# Mutations in a helical minibinder against a UspA domain-containing protein

A phenylalanine on one helix of the target, a UspA domain-containing protein, marked the site, forming a nonpolar patch with a nearby glycine and alanine. All structures and binding outcomes described here were computed rather than measured.

Target sequence: MRCSYPATAPCFMVAAQAVSGMDRAIAVVEASDSAKQLVEEAGELAAGVGADLLLLHVTTETEYGERRESMANIPDFDVTYTIDEATDGARKFASDIGRDVLSDVDIEPTSVGRVGDKGDEILALADDRDADHIFIAGRKRSPTGKAIFGDVTQRIILEFDGAVTVITT

Starting binder, 78 residues: MSEKEEIEIEIEILEEIIEIFLKLAQIIRKEFKKELKEMGLSKEERKKLQKRLTKFIFDRHFNLREELNHRKEELEEQ

Predicted starting complex, target first:
Amino acid sequence: MRCSYPATAPCFMVAAQAVSGMDRAIAVVEASDSAKQLVEEAGELAAGVGADLLLLHVTTETEYGERRESMANIPDFDVTYTIDEATDGARKFASDIGRDVLSDVDIEPTSVGRVGDKGDEILALADDRDADHIFIAGRKRSPTGKAIFGDVTQRIILEFDGAVTVITT
Amino acid sequence: MSEKEEIEIEIEILEEIIEIFLKLAQIIRKEFKKELKEMGLSKEERKKLQKRLTKFIFDRHFNLREELNHRKEELEEQ
Repeated sequence: MRCSYPATAPCFMVAAQAVSGMDRAIAVVEASDSAKQLVEEAGELAAGVGADLLLLHVTTETEYGERRESMANIPDFDVTYTIDEATDGARKFASDIGRDVLSDVDIEPTSVGRVGDKGDEILALADDRDADHIFIAGRKRSPTGKAIFGDVTQRIILEFDGAVTVITT
Repeated sequence: MSEKEEIEIEIEILEEIIEIFLKLAQIIRKEFKKELKEMGLSKEERKKLQKRLTKFIFDRHFNLREELNHRKEELEEQ
């Protein structure tokens, strides 16, 4: 059956396989004290296995609306805060955290900003960029020590076709 | 003072800081526009530099609002 191959020794010599589960990861960057820890852990793991890293911040439409309203309430503030400005602001927010935390790590992450529903934008980016891993924050909530995941984190765990690493603090 | 009350105070302080920041930023934007005219720059050069200042202000406001949102989320968890 395998006589067409030169010698059977190649069959034994090909037993070792690459077992990397991470080729491209997304780290979901939030405004929190734990955001720096999440980015640091994602960056060190991605660098360690040679994976690409995307740093994503999502601004919700509600948050965008509030920021636009805040500026509109200032007399003579005569510029419009557009979705394009908010998208770039979210990208820069993620980029600033990445530069602050990953300067000593051998990796060059790509920063991405989005405006929309957090779950939708995270899953869309993962699909668009063929990400196979998501780093996302979890939260500890009760005196009983139960870990409670927010609605977005729960959705990602249940819906993402890949590995999810939850960072708790 | 309870943890909930401390977070509520931090939110109030942040909201005041954001309001003051935006008012000051508008003053700075207006003065910078005057400064650019006195430098003898072309209309295109002045528009580009003013736009960069405005973007810097948007980014700082973005960061302040992100911190405010974080504190509000902490309050909801109480």

The binder's second helix set Phe62 against this patch, at target Gly89, Ala90 and Phe93, while its first helix met the target loop around Phe77. Each design was made from and compared with the baseline, the best design so far.

## p.Thr54Met and p.Glu67Tyr

These mutations were predicted to impair binding severely. Binder Thr54 had rested against target Val79, whereas binder Glu67 had no consistent partner. The variant could not be placed reliably on the target. Methionine may have crowded the loop, but its effect could not be separated from that of the tyrosine.

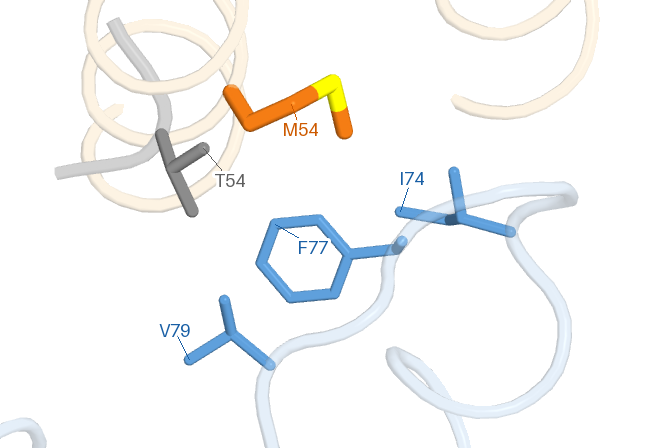
The p.Thr54Met mutation, with the old side chain in gray, the new one in orange, and target Ile74, Phe77 and Val79 in blue. Only one of the repeated predictions is pictured each time, with dashes for its possible hydrogen bonds; only those that persist from model to model count as bonds in the text.

## p.Phe62Ala and p.His70Met

The computed effect was strongly unfavorable for binding. Binder Phe62 had touched target His57 and Arg67 as well as the nonpolar patch, and binder His70 had hydrogen-bonded to the backbone of target Ala31. No dependable complex emerged. Alanine would leave the patch largely uncovered, and methionine would be a poor hydrogen-bond partner, so either may have contributed.

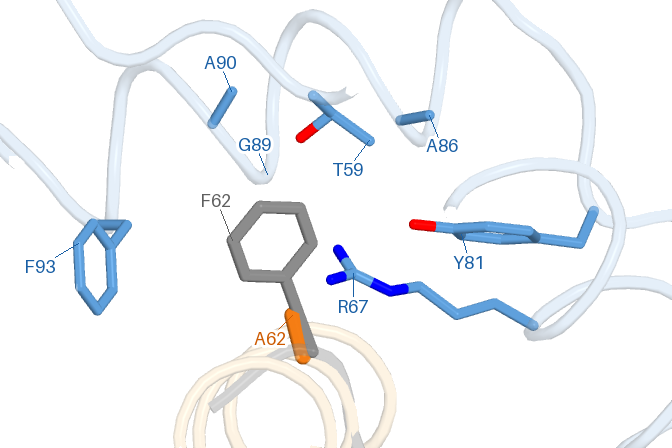
The p.Phe62Ala mutation, overlaid on the earlier pose, with target Arg67, Gly89, Ala90 and Phe93.

## p.Arg60Asp and p.Glu77Gln

This design was a much weaker predicted binder than the baseline. It removed a like-charge pairing between binder Arg60 and target Lys92, but also the charge through which binder Glu77 formed a salt bridge with target Arg139. That loss may have outweighed any relief, although the variant's position was too uncertain to tell.

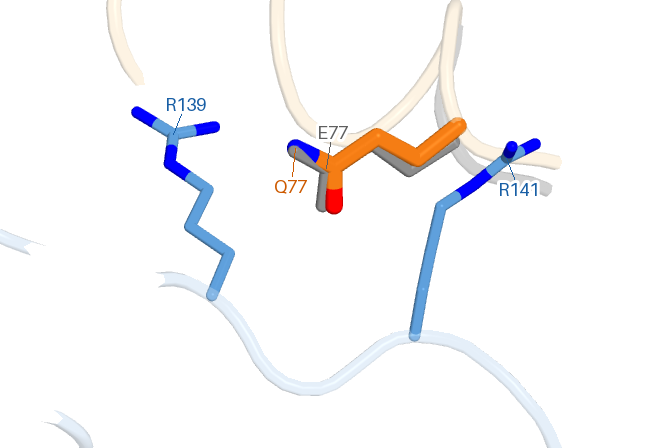
The p.Glu77Gln mutation, superimposed on the earlier pose, near target Arg139 and Arg141.

## p.His61Glu and p.His70Asp

In the model, this pair impaired binding. Binder His61 had lain against target Arg67 and Met71; Glu61 instead formed a salt bridge with the arginine, while binder Glu66 lost its own. Binder Asp70 still touched target Ser32 but gave up the hydrogen bond to target Ala31. New charge pairs here and elsewhere apparently did not compensate.

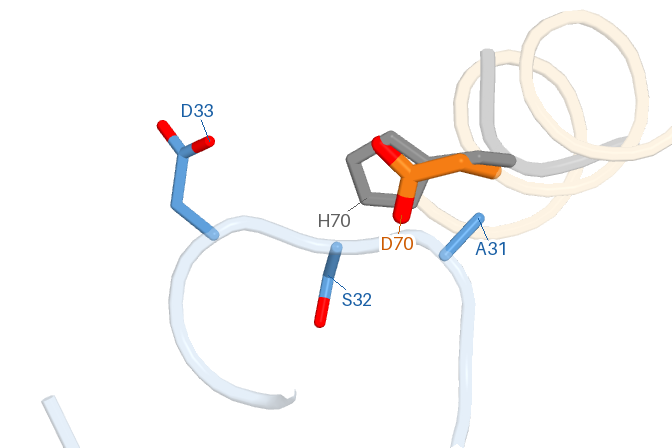
The p.His70Asp mutation beside target Ala31, Ser32 and Asp33.

## p.Gln26Tyr and p.Glu66Ser

The predicted effect on binding was highly unfavorable. Binder Gln26 had sat against target Ile74 and Phe77 and hydrogen-bonded to the backbone of target Asp76. Binder Glu66 had made polar contacts with target His57 and Arg67. With no trustworthy arrangement for the variant, excess bulk at position 26 and insufficient reach at 66 both remained possible causes.

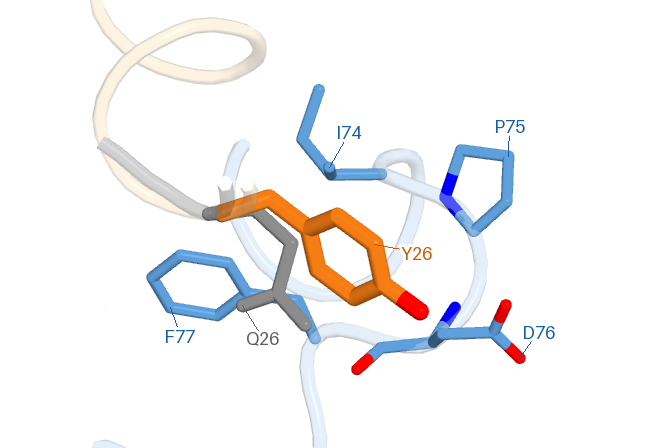
The p.Gln26Tyr mutation, overlaid on the earlier pose, with target Ile74, Pro75, Asp76 and Phe77.

## p.Leu22Lys and p.Asn69His

The binder with these mutations was expected to be far weaker than the baseline. Its Leu22 had nestled among target Ser70, Met71 and Ile74, and its Asn69 had hydrogen-bonded to target Glu63. The variant found no convincing placement. Burying a charged lysine on that largely nonpolar surface would plausibly be costly, though the histidine may also have mattered.

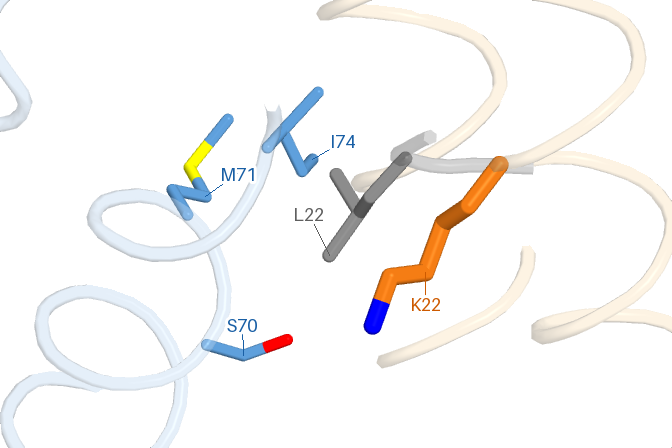
The p.Leu22Lys mutation with target Ser70, Met71 and Ile74.

## p.Arg29Lys and p.Glu66Ile

This combination was predicted to weaken binding greatly. Binder Arg29 had stretched along target Phe77 and Val79 and formed a salt bridge with target Asp78. Lysine kept the charge but lacked the flat guanidinium group, and isoleucine offered no polar group at position 66. Either could have been responsible, as the modelled complex was too uncertain to interpret.

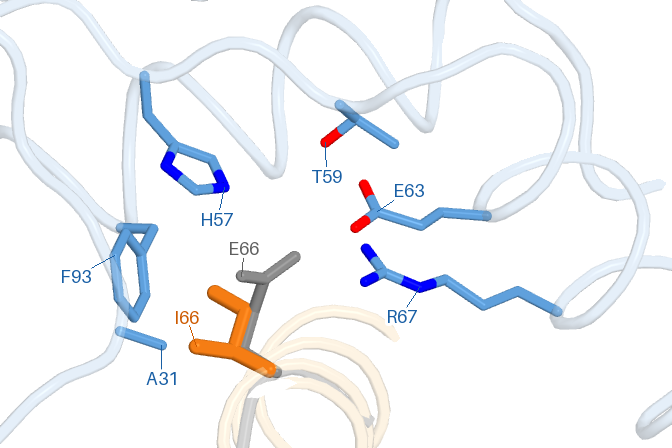
The p.Glu66Ile mutation, superimposed on the earlier pose, among target His57, Glu63, Arg67 and Phe93.

## p.Asp59Tyr and p.Arg65Ser

The computed effect was favorable for binding, and this design became the baseline. Binder Asp59 had touched only target Lys92. Tyr59 spread across target Gly89, Lys92, Phe93 and Asp96, hydrogen-bonding to Asp96 and to the backbone of Lys92 and Phe93.

Binder Ser65 gave up the arginine's salt bridge with target Glu66 and hydrogen bond to target Ser70, but stayed against target Arg67 without a competing positive charge. Broader aromatic contact and reduced repulsion could both have helped.

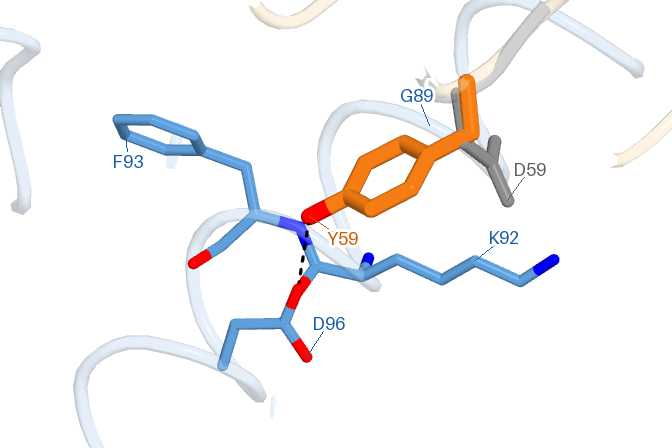
The p.Asp59Tyr mutation with target Gly89, Lys92, Phe93 and Asp96.

## p.Gln26Glu and p.Glu66Thr

This design was a weaker predicted binder than the new baseline. Binder Gln26 had contacted target Ile74, Phe77 and the backbone of Pro75, whereas Glu26 touched only Pro75, perhaps because the acidic loop disfavored another negative charge. Binder Thr66 replaced the salt bridge to target Arg67 with a hydrogen bond, left target Ala31 and His57, and met target Phe93.

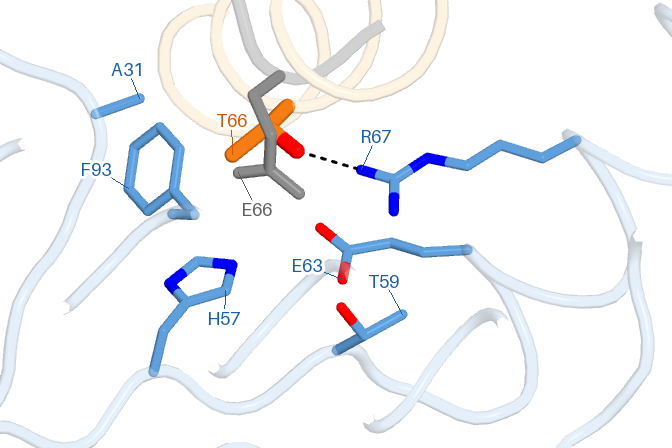
The p.Glu66Thr mutation among target Ala31, His57, Arg67 and Phe93.

## p.His61Ile and p.Ser65Gln

These mutations sharply reduced predicted binding. Binder Ile61 kept the histidine's contact with target Met71 but not with target Arg67, which binder Gln65 touched as serine had. Farther away, binder Leu22, Gln26 and Thr54 lost contact with target Ser70, Phe77 and Val79, respectively. This suggested a wider shift, since the local changes alone hardly explained so large a drop.

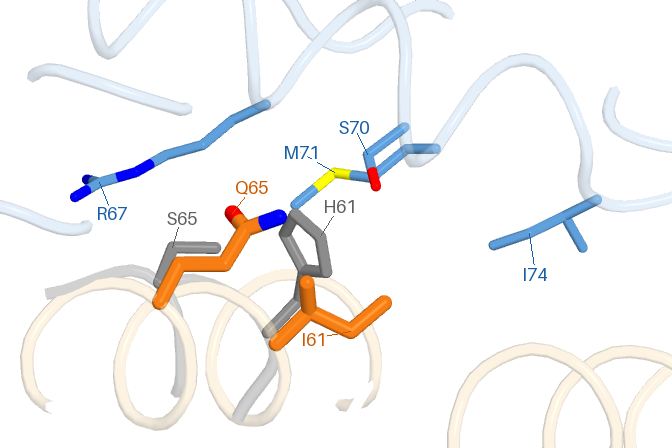
The p.His61Ile and p.Ser65Gln mutations with target Arg67, Ser70, Met71 and Ile74.

## p.Phe58Asn and p.Phe62Val

The modelled effect was very unfavorable for binding. Binder Phe58 had fitted among target Met71, Val79, Tyr81 and Glu85, one helical turn from binder Phe62 on the nonpolar patch. No reliable binding mode remained. A polar asparagine and a short valine presumably could not replace the hydrophobic surface of these rings.

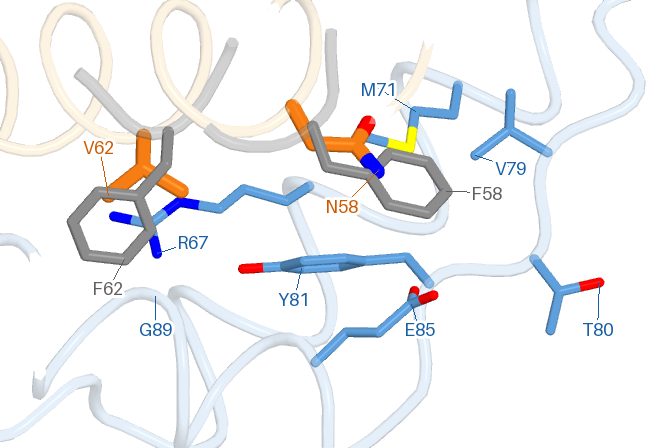
The p.Phe58Asn and p.Phe62Val mutations with target Met71, Val79, Tyr81, Glu85 and Gly89.

## p.Gln50Met and p.His70Phe

The resulting binder was predicted to be weaker than the baseline. Neither residue at binder position 50 engaged the target consistently. Binder Phe70 stayed against target Ala31 and Ser32 but could not make the histidine's backbone hydrogen bond. Salt bridges from binder Arg29 to target Asp78 and from binder Lys55 to target Glu85 also disappeared, which may have contributed.

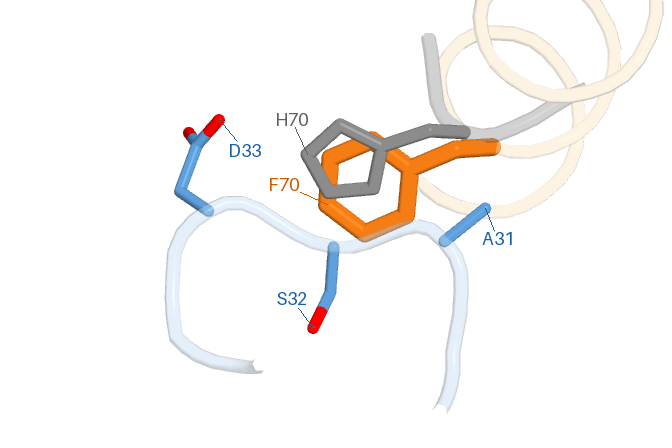
The p.His70Phe mutation beside target Ala31, Ser32 and Asp33.

## p.Gln26Leu and p.Arg29Asn

This pair was expected to impair binding. Of the earlier loop contacts, binder Leu26 retained only target Ile74. Binder Asn29 retained only target Phe77, losing Val79 and the salt bridge to Asp78. The longer, polar-tipped originals appeared better able to span this loop.

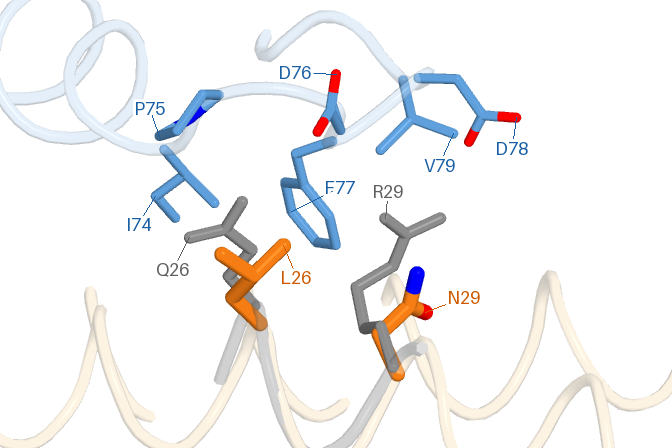
The p.Gln26Leu and p.Arg29Asn mutations with target Ile74, Phe77, Asp78 and Val79.

## p.Tyr59Trp and p.Ser65Asp

The predicted effect was unfavorable for binding. Binder Trp59 still covered target Gly89, Lys92 and Phe93, but lost target Asp96 and the tyrosine's hydrogen bonds. Binder Asp65 gained a salt bridge with target Arg67. The result was consistent with a role for the tyrosine hydroxyl, although contacts along the target loop also changed.

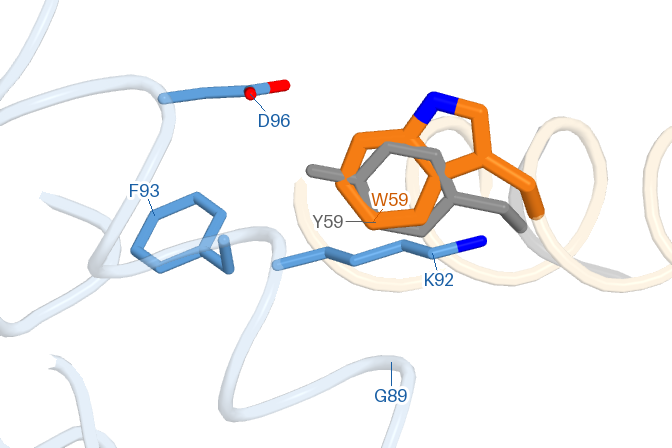
The p.Tyr59Trp mutation with target Gly89, Lys92, Phe93 and Asp96.

## p.Thr54Trp and p.Phe62Trp

This design was computed to bind far more weakly than the baseline. Binder Thr54 had adjoined target Val79, and binder Phe62 had fitted between target His57, Arg67 and the nonpolar patch. The variant could not be positioned with confidence, possibly because one or both indole rings were too bulky for the available space.

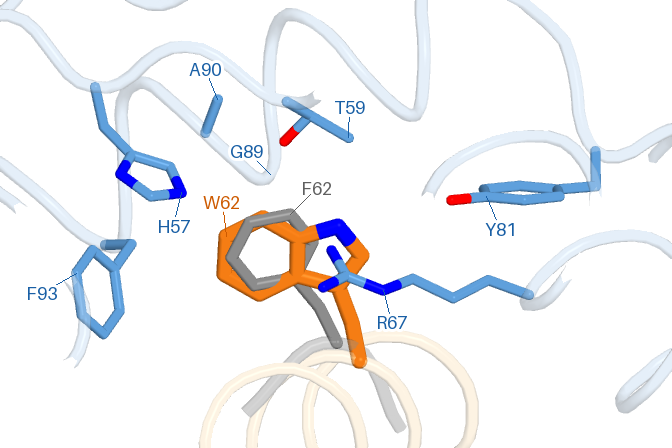
The p.Phe62Trp mutation among target His57, Arg67, Gly89, Ala90 and Phe93.

## p.Asn63Val and p.Glu66Thr

These mutations were predicted to improve binding and were carried forward. Binder Val63, like the asparagine, only grazed target Phe93. Binder Thr66 again contacted target Phe93 and hydrogen-bonded to target Arg67, while removing a negative charge near target Glu63. Binder Asn69 switched its hydrogen bond from target Glu63 to Arg67. Binder Arg29 traded its salt bridge for a hydrogen bond to the backbone of target Phe77, and binder His70 lost its bond to target Ala31.

Because p.Glu66Thr had fared worse alongside p.Gln26Glu, the accompanying mutation evidently mattered. Threonine was never tested alone.

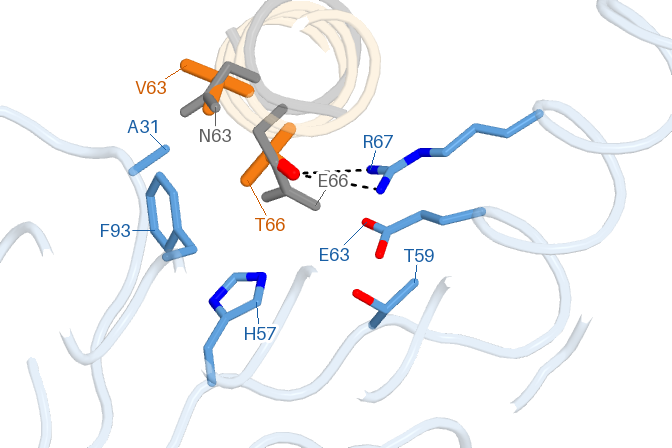
The p.Asn63Val and p.Glu66Thr mutations with target His57, Glu63, Arg67 and Phe93.

## The final design and the target's preferences

The best design carried p.Asp59Tyr, p.Asn63Val, p.Arg65Ser and p.Glu66Thr. It had a confidently modelled interface and was predicted to bind far better than the start.

Final sequence: MSEKEEIEIEIEILEEIIEIFLKLAQIIRKEFKKELKEMGLSKEERKKLQKRLTKFIFYRHFVLSTELNHRKEELEEQ

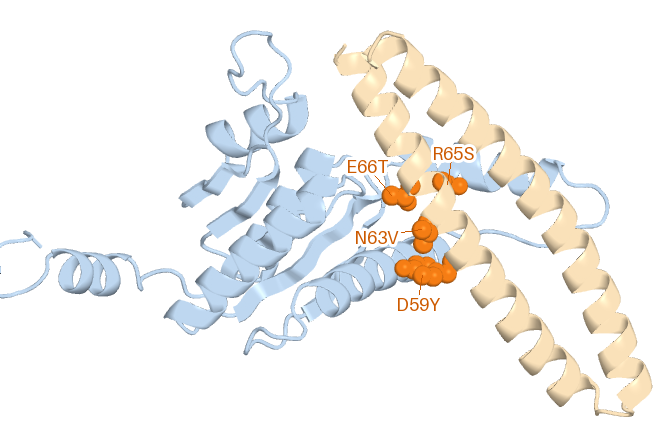
The whole final complex, with the target in pale blue, the binder in pale orange, and side chains that differ from the start as orange spheres.

The predictions favored an aromatic core on the binder's second helix: Phe58 against target Met71 and Tyr81, Phe62 over target Gly89, Ala90 and Phe93, and Tyr59 hydrogen-bonding to target Asp96. Around target Arg67, they favored binder His61 with small, neutral, polar residues at positions 65 and 66. On the first helix, nonpolar Leu22 and the long, polar Gln26 and Arg29 suited the target's Phe77 loop. At the edges, binder His70 met target Ala31 and Ser32, while binder Lys55, Glu73 and Glu77 paired with target Glu85, Lys118 and Arg139, respectively.

The predictions disfavored designs that shrank the binder's core rings or enlarged them to tryptophan, added bulk at position 54, introduced charge at 22 or 26, or replaced Arg29, His61, His70 or Glu77. Because every design changed a pair of residues, these preferences for individual positions remained inferences.